# Editing an antibody Fv against Entamoeba ribosomal protein L30

The binder covered a surface of helices, short strand segments and the C-terminal tail on the putative 60S ribosomal protein L30 of Entamoeba. Charged side chains bordered its hydrophobic patches.

Target sequence: MSSTKQAKKTQEGVNSKLALVTKSGKYVLGTKATLKTIRDGKSKLVIISSNCPPLERAKIEYYAVLAKVQVVHYAGSNVDLGTACGRYFAVSVLSIIDGGDSDILKASE

Starting Fv: VH: EVQLQQSGAELVRAGSSVKMSCKASGYTFEFFYMNWVKQRPGQGLEWIGYIYPGSGETKYNEKFKGKTTLTVDKSSSTAYMQLRSLTSEDSAVYFCARAIKTSIFSFFDYWGQGTTLTVSS VL: DIQMTQTTSSLSASLGDRVTISCRASQDISKLLNWYQQKPDGTVKLLIYYTDLLDSGVPSRFSGSGSGTDYSLTISNLEQEDIATYFCQQGGSSPYTFGGGTKLEIK

Here is the predicted structure of the unmutated complex.
């Protein structure tokens, strides 16, 4: 009851920041596209859903660590993450190249 | 630039508790694991545990379970470590350190300056 | 728990020398090994992660190598600023354990 309320509040903050990325930034969706951005040095942040298949998760995390790209563990499912990106399909992983107007990549003050 | 600013030196009596802080700036606090490390004089480094500010998830070195509580305040981007039932063995420098962490690997890419704790009888 | 051993606790070398600091794990750690530098004032910095990847801003005279249980840090062309204690650390499984450190001094 109250413990899930705190997790939902944190996820809503991330969702707002993602919505701005989809409007004004650069990003890719899916495992294959995400790996390409990591390999090409373009990725600034990777977000993985809570239900990302274990093999795909391990692969993304491995290459992200080698490239020093931070991986955010999204609390929601791939359906929730897809909805946060304004899509009608599930998204298990995404890569942010440019945050645009979003503060998702910005330093805390 | 990423900075981790730790609270000042503490002199406390044995048997009491102490709570020290680590204020983070220059990055999104919720997205990175915060680790704590102990260094006693003339000894190496010991990992105490971590907290993930985004969820509150903690993990403790078994040696420090029961001794240590890790918490965060997301609104101030500050991590806290509380040590209980202090003894002379707890006299040390304590570091906070940001980690990049996956399911299989972790490394500490930014460290605080350390907080010196002296426990007197 | 994985034990990390640095058998050399202290090293003396001259400016311009090449030095190698060894680190051994009690079991295979699959290159999940990091190196940290602690300056005399107590400040700690990451040097190398994943055995041989230099952190941003670390001079190229630092390099890492190893596999399995045996790892090393090499400093070529030793400079005054390299006076520090060097710690290896396995980052593969908690508790994340550190070597005992190797203190480097300039003659």
């Amino acid at each position: 009851m109250s413990s899930t309320k705190q997790a939902k509040k944190t996820q809503e903050g991330v969702n707002s920041k993602l919505a701005l990325v989809t409007k004004s930034g650069k990003y890719v969706l899916g495992t294959k596209a995400t790996l390409k951005t990591i390999r090409d040095g373009k990725s600034k942040l990777v977000i993985i859903s809570s239900n990302c298949p274990p093999l795909e998760r391990a692969k993304i995390e491995y290459y992200a660590v080698l490239a020093k790209v931070q991986v955010v563990h999204y609390a929601g499912s791939n359906v929730d993450l897809g909805t946060a990106c304004g899509r009608y399909f599930a998204v298990s992983v995404l890569s942010i190249i440019d945050g645009g107007d979003s503060d998702i990549l910005k330093a805390s003050e | 630039e990423v900075q981790l600013q730790q609270s000042g030196a503490e002199l406390v009596r044995a048997g009491s508790s102490v709570k020290m802080s680590c204020k983070a700036s220059g990055y999104t606090f919720e997205f990175f694991y915060m680790n704590w490390v102990k260094q006693r004089p003339g000894q190496g480094l010991e990992w105490i545990g971590y907290i993930y500010p985004g969820s509150g998830e903690t993990k403790y070195n078994e040696k420090f379970k029961g001794k240590t509580t890790l918490t965060v305040d997301k609104s101030s981007s500050t991590a806290y470590m509380q040590l209980r039932s202090l003894t002379s063995e707890d006299s040390a420098v304590y570091f906070c350190a940001r980690a990049i962490k996956t399911s299989i690997f972790s490394f500490f890419d930014y460290w605080g300056q350390g907080t010196t704790l002296t426990v007197s009888s | 728990d994985i034990q990390m051993t640095q058998t050399t606790s202290s090293l003396s070398a001259s400016l311009g020398d090449r030095v190698t600091i060894s680190c051994r794990a009690s079991q295979d750690i699959s290159k999940l090994l990091n190196w940290y530098q602690q300056k005399p004032d107590g400040t700690v910095k990451l040097l190398i992660y994943y055995t041989d990847l230099l952190d941003s801003g670390v001079p190229s005279r630092f390099s890492g190598s190893g596999s399995g249980t045996d790892y090393s840090l090499t400093i070529s062309n030793l400079e005054q600023e390299d006076i520090a204690t060097y710690f290896c650390q396995q980052g593969g499984s908690s508790p994340y354990t550190f070597g005992g450190g190797t203190k480097l001094e300039i003659k």

All structures and binding effects here were computed, and none was tested experimentally. Numbering runs sequentially along each chain. Binder residues are marked VH or VL, and unmarked residues belong to the target. Each candidate was compared with the parent sequence, meaning the best design up to that point.

## 1. VH S103E

VH Ser103, in CDR-H3, hydrogen-bonded to Glu61 through both backbone and side chain. Glutamate was predicted to be advantageous and entered the parent sequence. It kept the backbone bond and formed a salt bridge with Arg57, which probably outweighed having a like charge near Glu61. Elsewhere, VH Glu30 paired with Lys17.

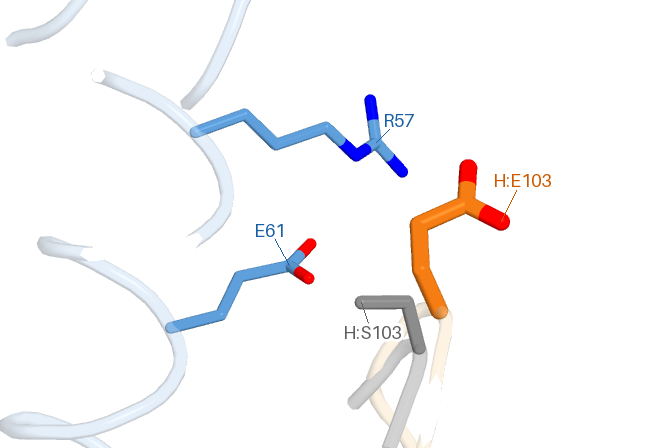
VH S103E beside Arg57 and Glu61, with the old side chain gray, the new one orange and target residues blue. Here and below, any dashes link polar atoms that lie close in one sampled model; the text counts only contacts that most of the models share.

## 2. VH Y27R

In the parent sequence, VH Tyr27 of CDR-H1 only brushed Ala107. The predicted effect of arginine was strongly negative, and no reliable pose emerged. So light a contact explains little, but the ring may have supported the loop's shape.

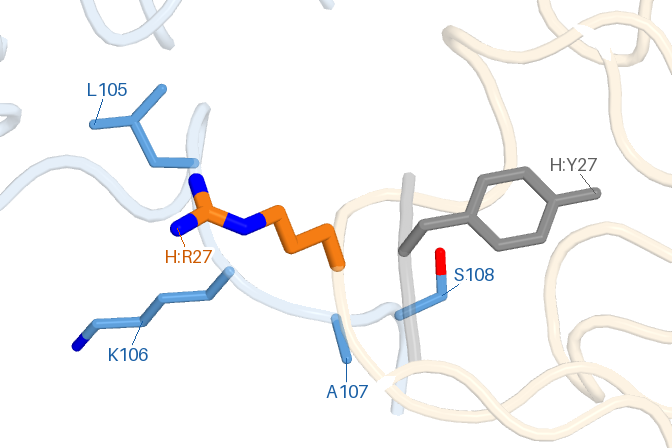
VH Y27R near the target's tail, Leu105 to Ser108.

## 3. VL Y50M

VL Tyr50, in CDR-L2, lay against Tyr62 and Leu66. Methionine was predicted to be damaging, and the binder's placement became uncertain. A flexible chain probably covered this helix face less well than a flat ring.

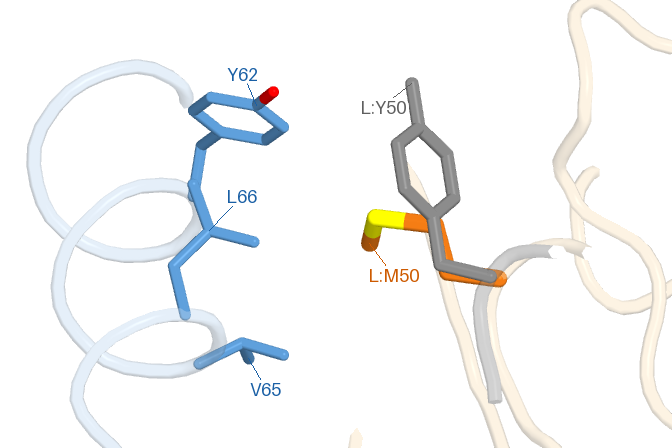
VL Y50M with Tyr62, Val65 and Leu66.

## 4. VH Y33H

VH Tyr33, in CDR-H1, had no lasting contact with the target. Histidine was predicted to be tolerated, without a gain, so the parent sequence stayed. It made no steady contact either. The VH Glu30 bridge to Lys17 disappeared, suggesting that this pair mattered little.

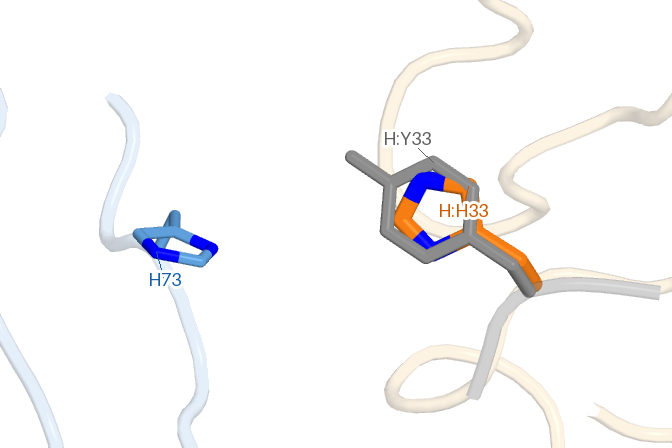
VH Y33H near His73.

## 5. VL Y96W

VL Tyr96, in CDR-L3, also lacked a steady target contact. Tryptophan was predicted to be severely damaging and left no trustworthy pose. Target contacts cannot explain this. The position commonly lies where VH meets VL, so extra bulk may have disturbed their pairing.

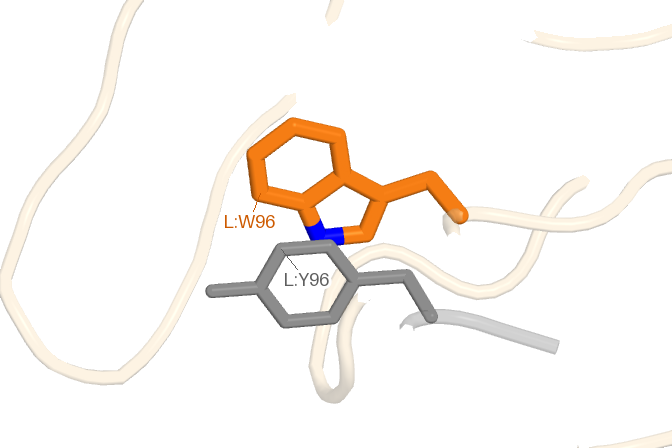
VL Y96W, with no target residue close enough to draw.

## 6. VL D55Q

VL Asp55, in CDR-L2, formed a salt bridge with Lys68. With glutamine, the predicted effect was sharply negative, and the complex could not be modeled with confidence. An amide can hydrogen-bond but has no charge to balance a lysine, which likely explains the loss.

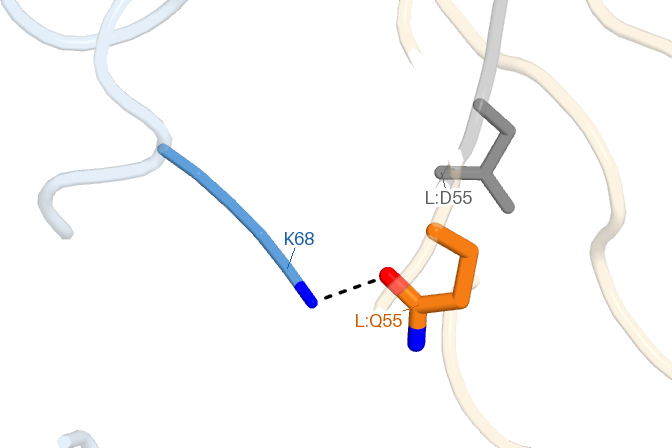
VL D55Q beside Lys68.

## 7. VH F107H

VH Phe107, in CDR-H3, grazed Val65 in the parent sequence. Histidine was predicted to be highly damaging, with no dependable binding arrangement. The smaller, more polar ring may have weakened hydrophobic packing within the loop as well as against the target.

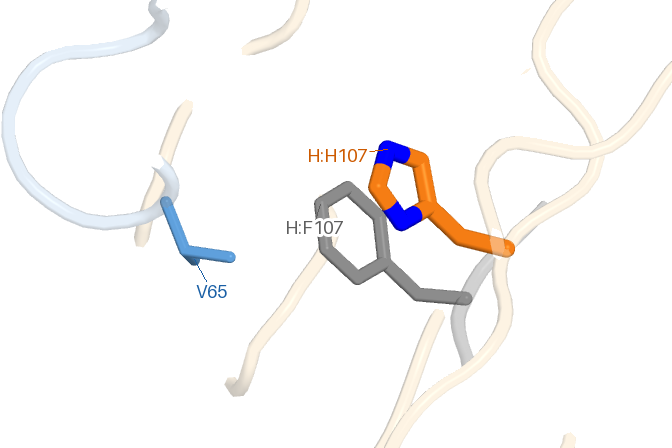
VH F107H beside Val65.

## 8. VH T102R

VH Thr102, in CDR-H3, rested on Glu61 and Val65. Arginine had a large negative predicted effect, and the pose became unreliable. Although Glu61 offered an opposite charge, the site probably lacked room for so long a side chain.

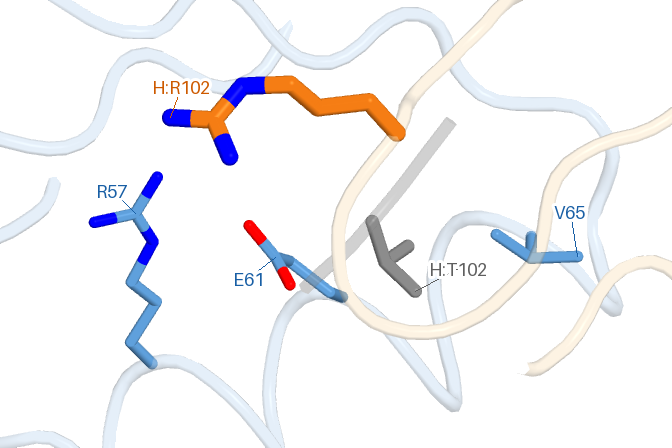
VH T102R with Arg57, Glu61 and Val65.

## 9. VH G54S

VH Gly54, in CDR-H2, hydrogen-bonded to Thr10 through its backbone. The predicted effect of serine was neutral, and it was not kept. It only skimmed Thr10 and Val14, while VH Tyr33 gained a hydrogen bond to His73. These small shifts may have offset the lost backbone bond.

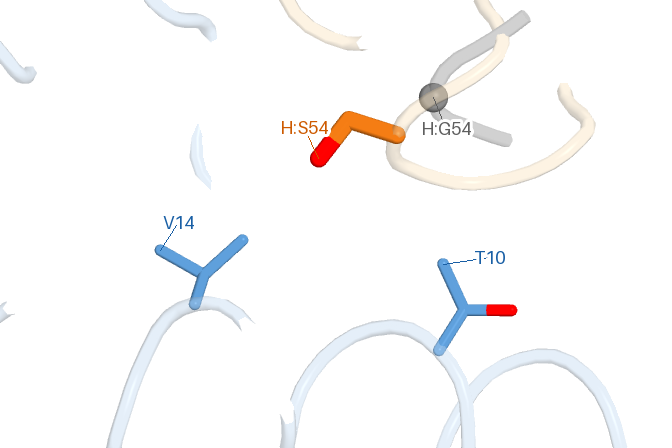
VH G54S near Thr10 and Val14.

## 10. VH G26T

VH Gly26, in CDR-H1, made slight contact with Ala107. Threonine left predicted binding essentially unchanged, and glycine stayed. The contact remained marginal, apparently adding nothing, and the VH Glu30 bridge to Lys17 again vanished without evident cost.

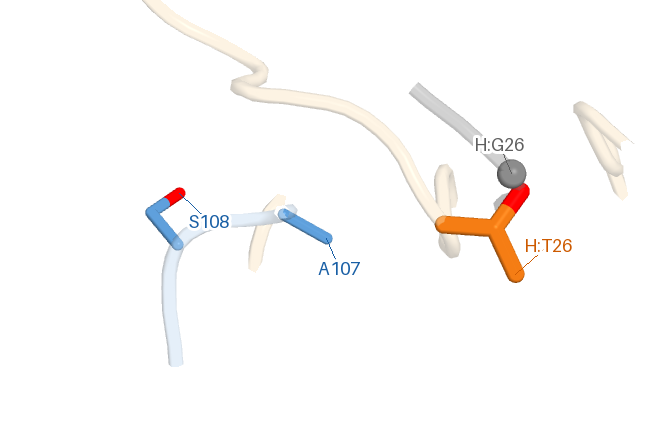
VH G26T near Ala107 and Ser108.

## 11. VH G26W

The same glycine, at the edge of Ala107, was next replaced by tryptophan. This was predicted to be tolerated but did not displace the parent sequence. The new residue leaned on Glu109 and made a backbone-to-backbone hydrogen bond with Ser108. Contacts with a possibly mobile chain end may be worth little.

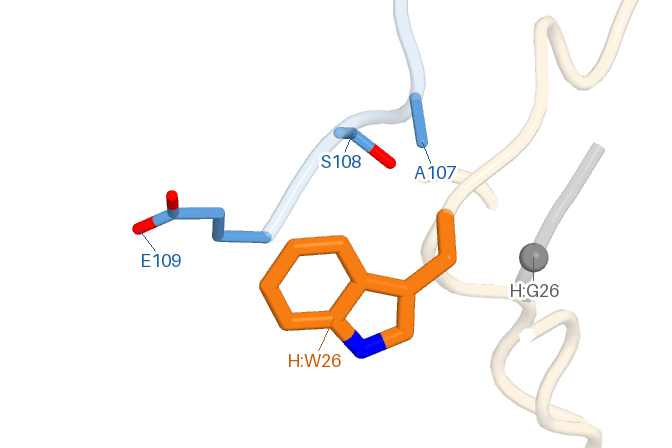
VH G26W with Ala107, Ser108 and Glu109.

## 12. VH F31M

VH Phe31, in CDR-H1, sat in a hydrophobic pocket formed by Val14, Leu45, Val72 and Ile104. For methionine the predicted effect was heavily negative, and no convincing pose was found. Hydrophobicity alone seemed insufficient, perhaps because the pocket needed a broad, rigid ring.

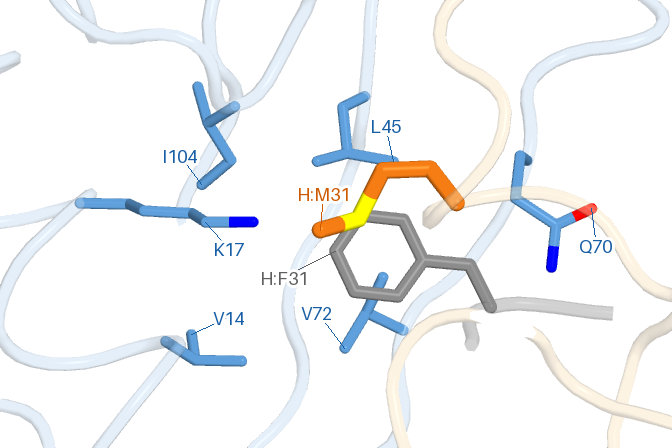
VH F31M among Val14, Leu45, Val72 and Ile104.

## 13. VH T102M

Methionine replaced VH Thr102, which packed against Glu61 and Val65. The edit was predicted to be damaging, though less so than arginine, and again left the pose in doubt. Since charged and neutral long chains both fared poorly, threonine's compact, branched shape probably mattered.

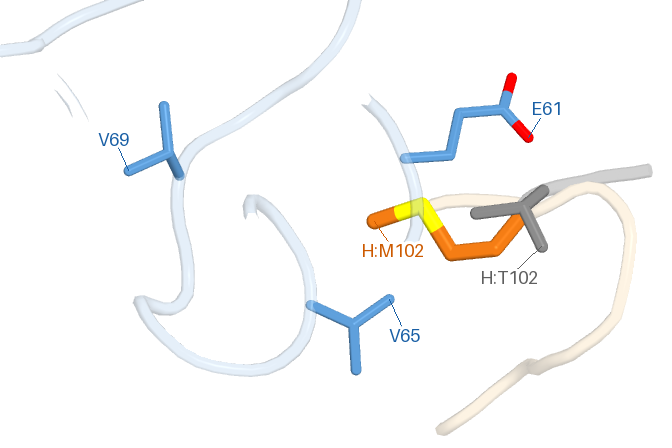
VH T102M with Glu61, Val65 and Val69.

## 14. VH T28S

VH Thr28, in CDR-H1, hydrogen-bonded to the backbone of Lys106. Serine had a positive predicted effect and was carried forward. It kept that bond and also reached the backbone of Ile104. Removing the methyl group plausibly let the hydroxyl settle closer to the tail.

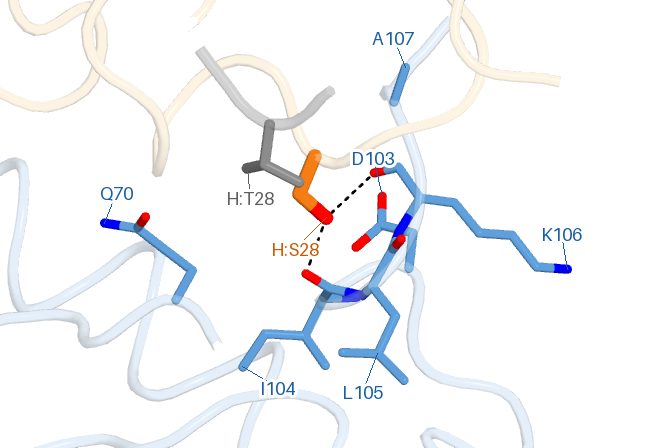
VH T28S beside Asp103 to Ala107.

## 15. VH Y27V

VH Tyr27 now lightly touched Lys106 and Ala107. Valine was predicted to be damaging, even though its backbone hydrogen-bonded to that of Ser108. As with arginine, the contacts offer no clear explanation, and losing the ring may have loosened CDR-H1.

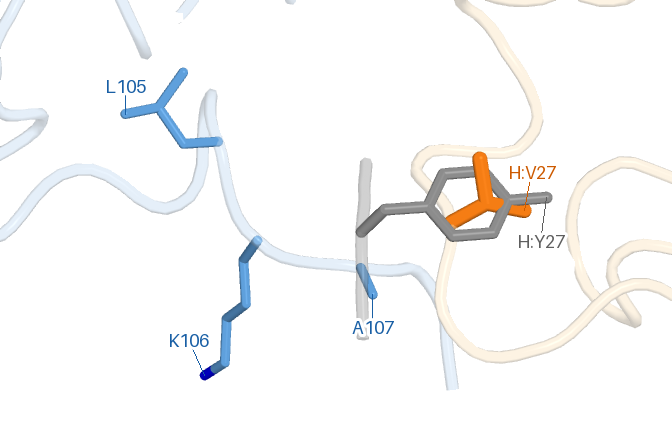
VH Y27V near Leu105, Lys106 and Ala107.

## 16. VH F31W

VH Phe31 packed against Val14, Leu45, Val72 and Ile104, and its backbone bonded to Gln70. Tryptophan was predicted to be advantageous and joined the parent sequence. It retained the pocket contacts and hydrogen-bonded to the backbone of Ile104, though the Gln70 bond was not seen in this model. Indole probably filled the pocket more fully while supplying an NH donor that phenylalanine lacks.

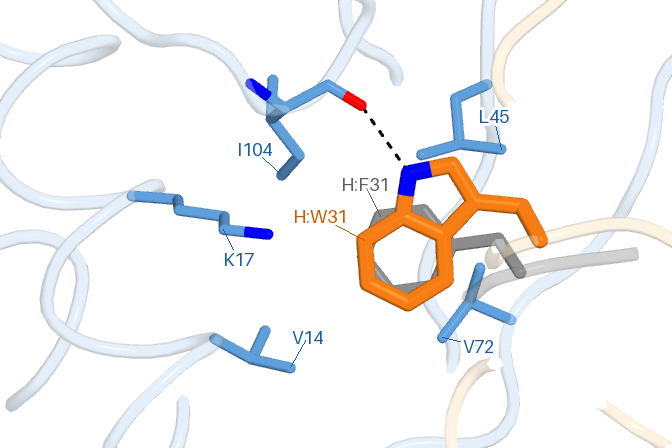
VH F31W among Val14, Lys17, Leu45, Val72 and Ile104.

## 17. VL Y49S

VL Tyr49, a framework residue, hydrogen-bonded to the backbone of Leu66 and packed against Lys68. The predicted effect of serine was strongly negative. It made no stable target contact, and VH Ile100 and VH Phe107 also lost their packing on Lys68. The tyrosine likely helped hold that lysine where both chains could grip it.

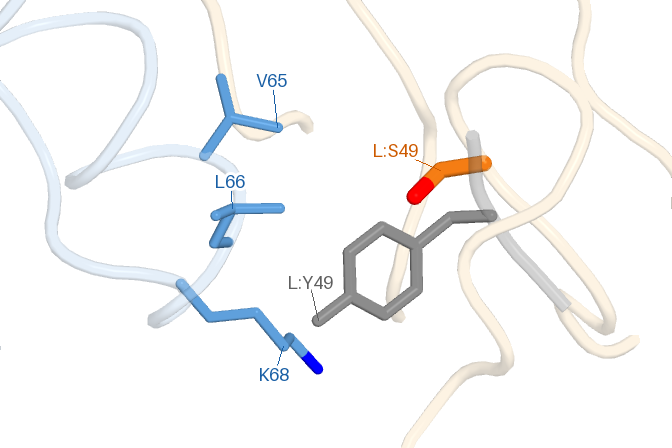
VL Y49S with Val65, Leu66 and Lys68.

## 18. VH G54L

In the current parent sequence, VH Gly54 made only glancing contact with Thr10. Leucine was predicted to be advantageous and was kept. It packed against Thr10 and bonded to it through the backbone, while VH Phe107 gained packing on Val65. The larger nonpolar side chain probably covered surface that glycine and serine left open.

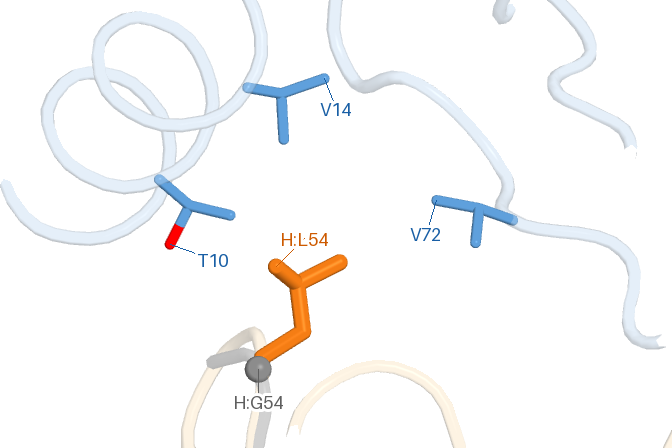
VH G54L with Thr10, Val14 and Val72.

## The final design and what the target wants

The best design combined VH T28S/F31W/G54L/S103E. Its predicted binding was far better than that of the starting Fv, and its interface was modeled with confidence.

Final Fv: VH: EVQLQQSGAELVRAGSSVKMSCKASGYSFEWFYMNWVKQRPGQGLEWIGYIYPLSGETKYNEKFKGKTTLTVDKSSSTAYMQLRSLTSEDSAVYFCARAIKTEIFSFFDYWGQGTTLTVSS VL: DIQMTQTTSSLSASLGDRVTISCRASQDISKLLNWYQQKPDGTVKLLIYYTDLLDSGVPSRFSGSGSGTDYSLTISNLEQEDIATYFCQQGGSSPYTFGGGTKLEIK

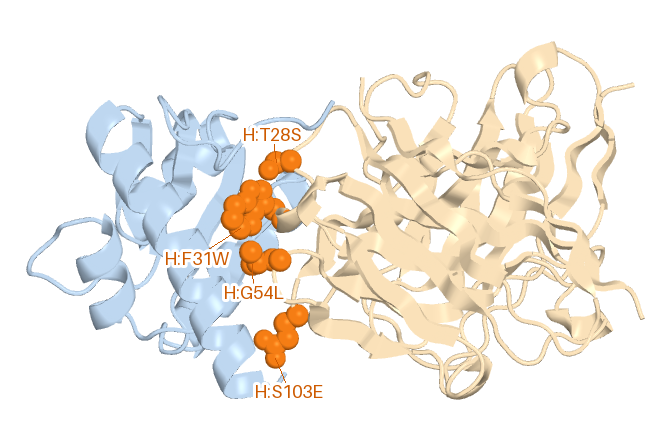
The final complex, with the target pale blue, the binder pale orange and the side chains that differ from the start as orange spheres.

The predictions favored a large aromatic at VH 31, best of all tryptophan, for the pocket of Val14, Leu45, Val72 and Ile104. Nearby, they favored a small hydroxyl at VH 28 for the tail's backbone and leucine at VH 54 against Thr10.

Along the helix from Arg57 to Leu66, they favored glutamate at VH 103, compact threonine at VH 102, and aromatic rings at VH 107 and VL 50. Lys68 was best served by VL Tyr49 packing against it and VL Asp55 balancing its charge.

The edits to avoid, by these predictions, were long side chains at VH 102, loss of the charge at VL 55, and flexible, small or polar substitutes for the interface aromatics. VH Tyr27 and VL Tyr96 were also best left alone despite offering little side-chain contact, while extra contacts from VH 26 brought no predicted gain.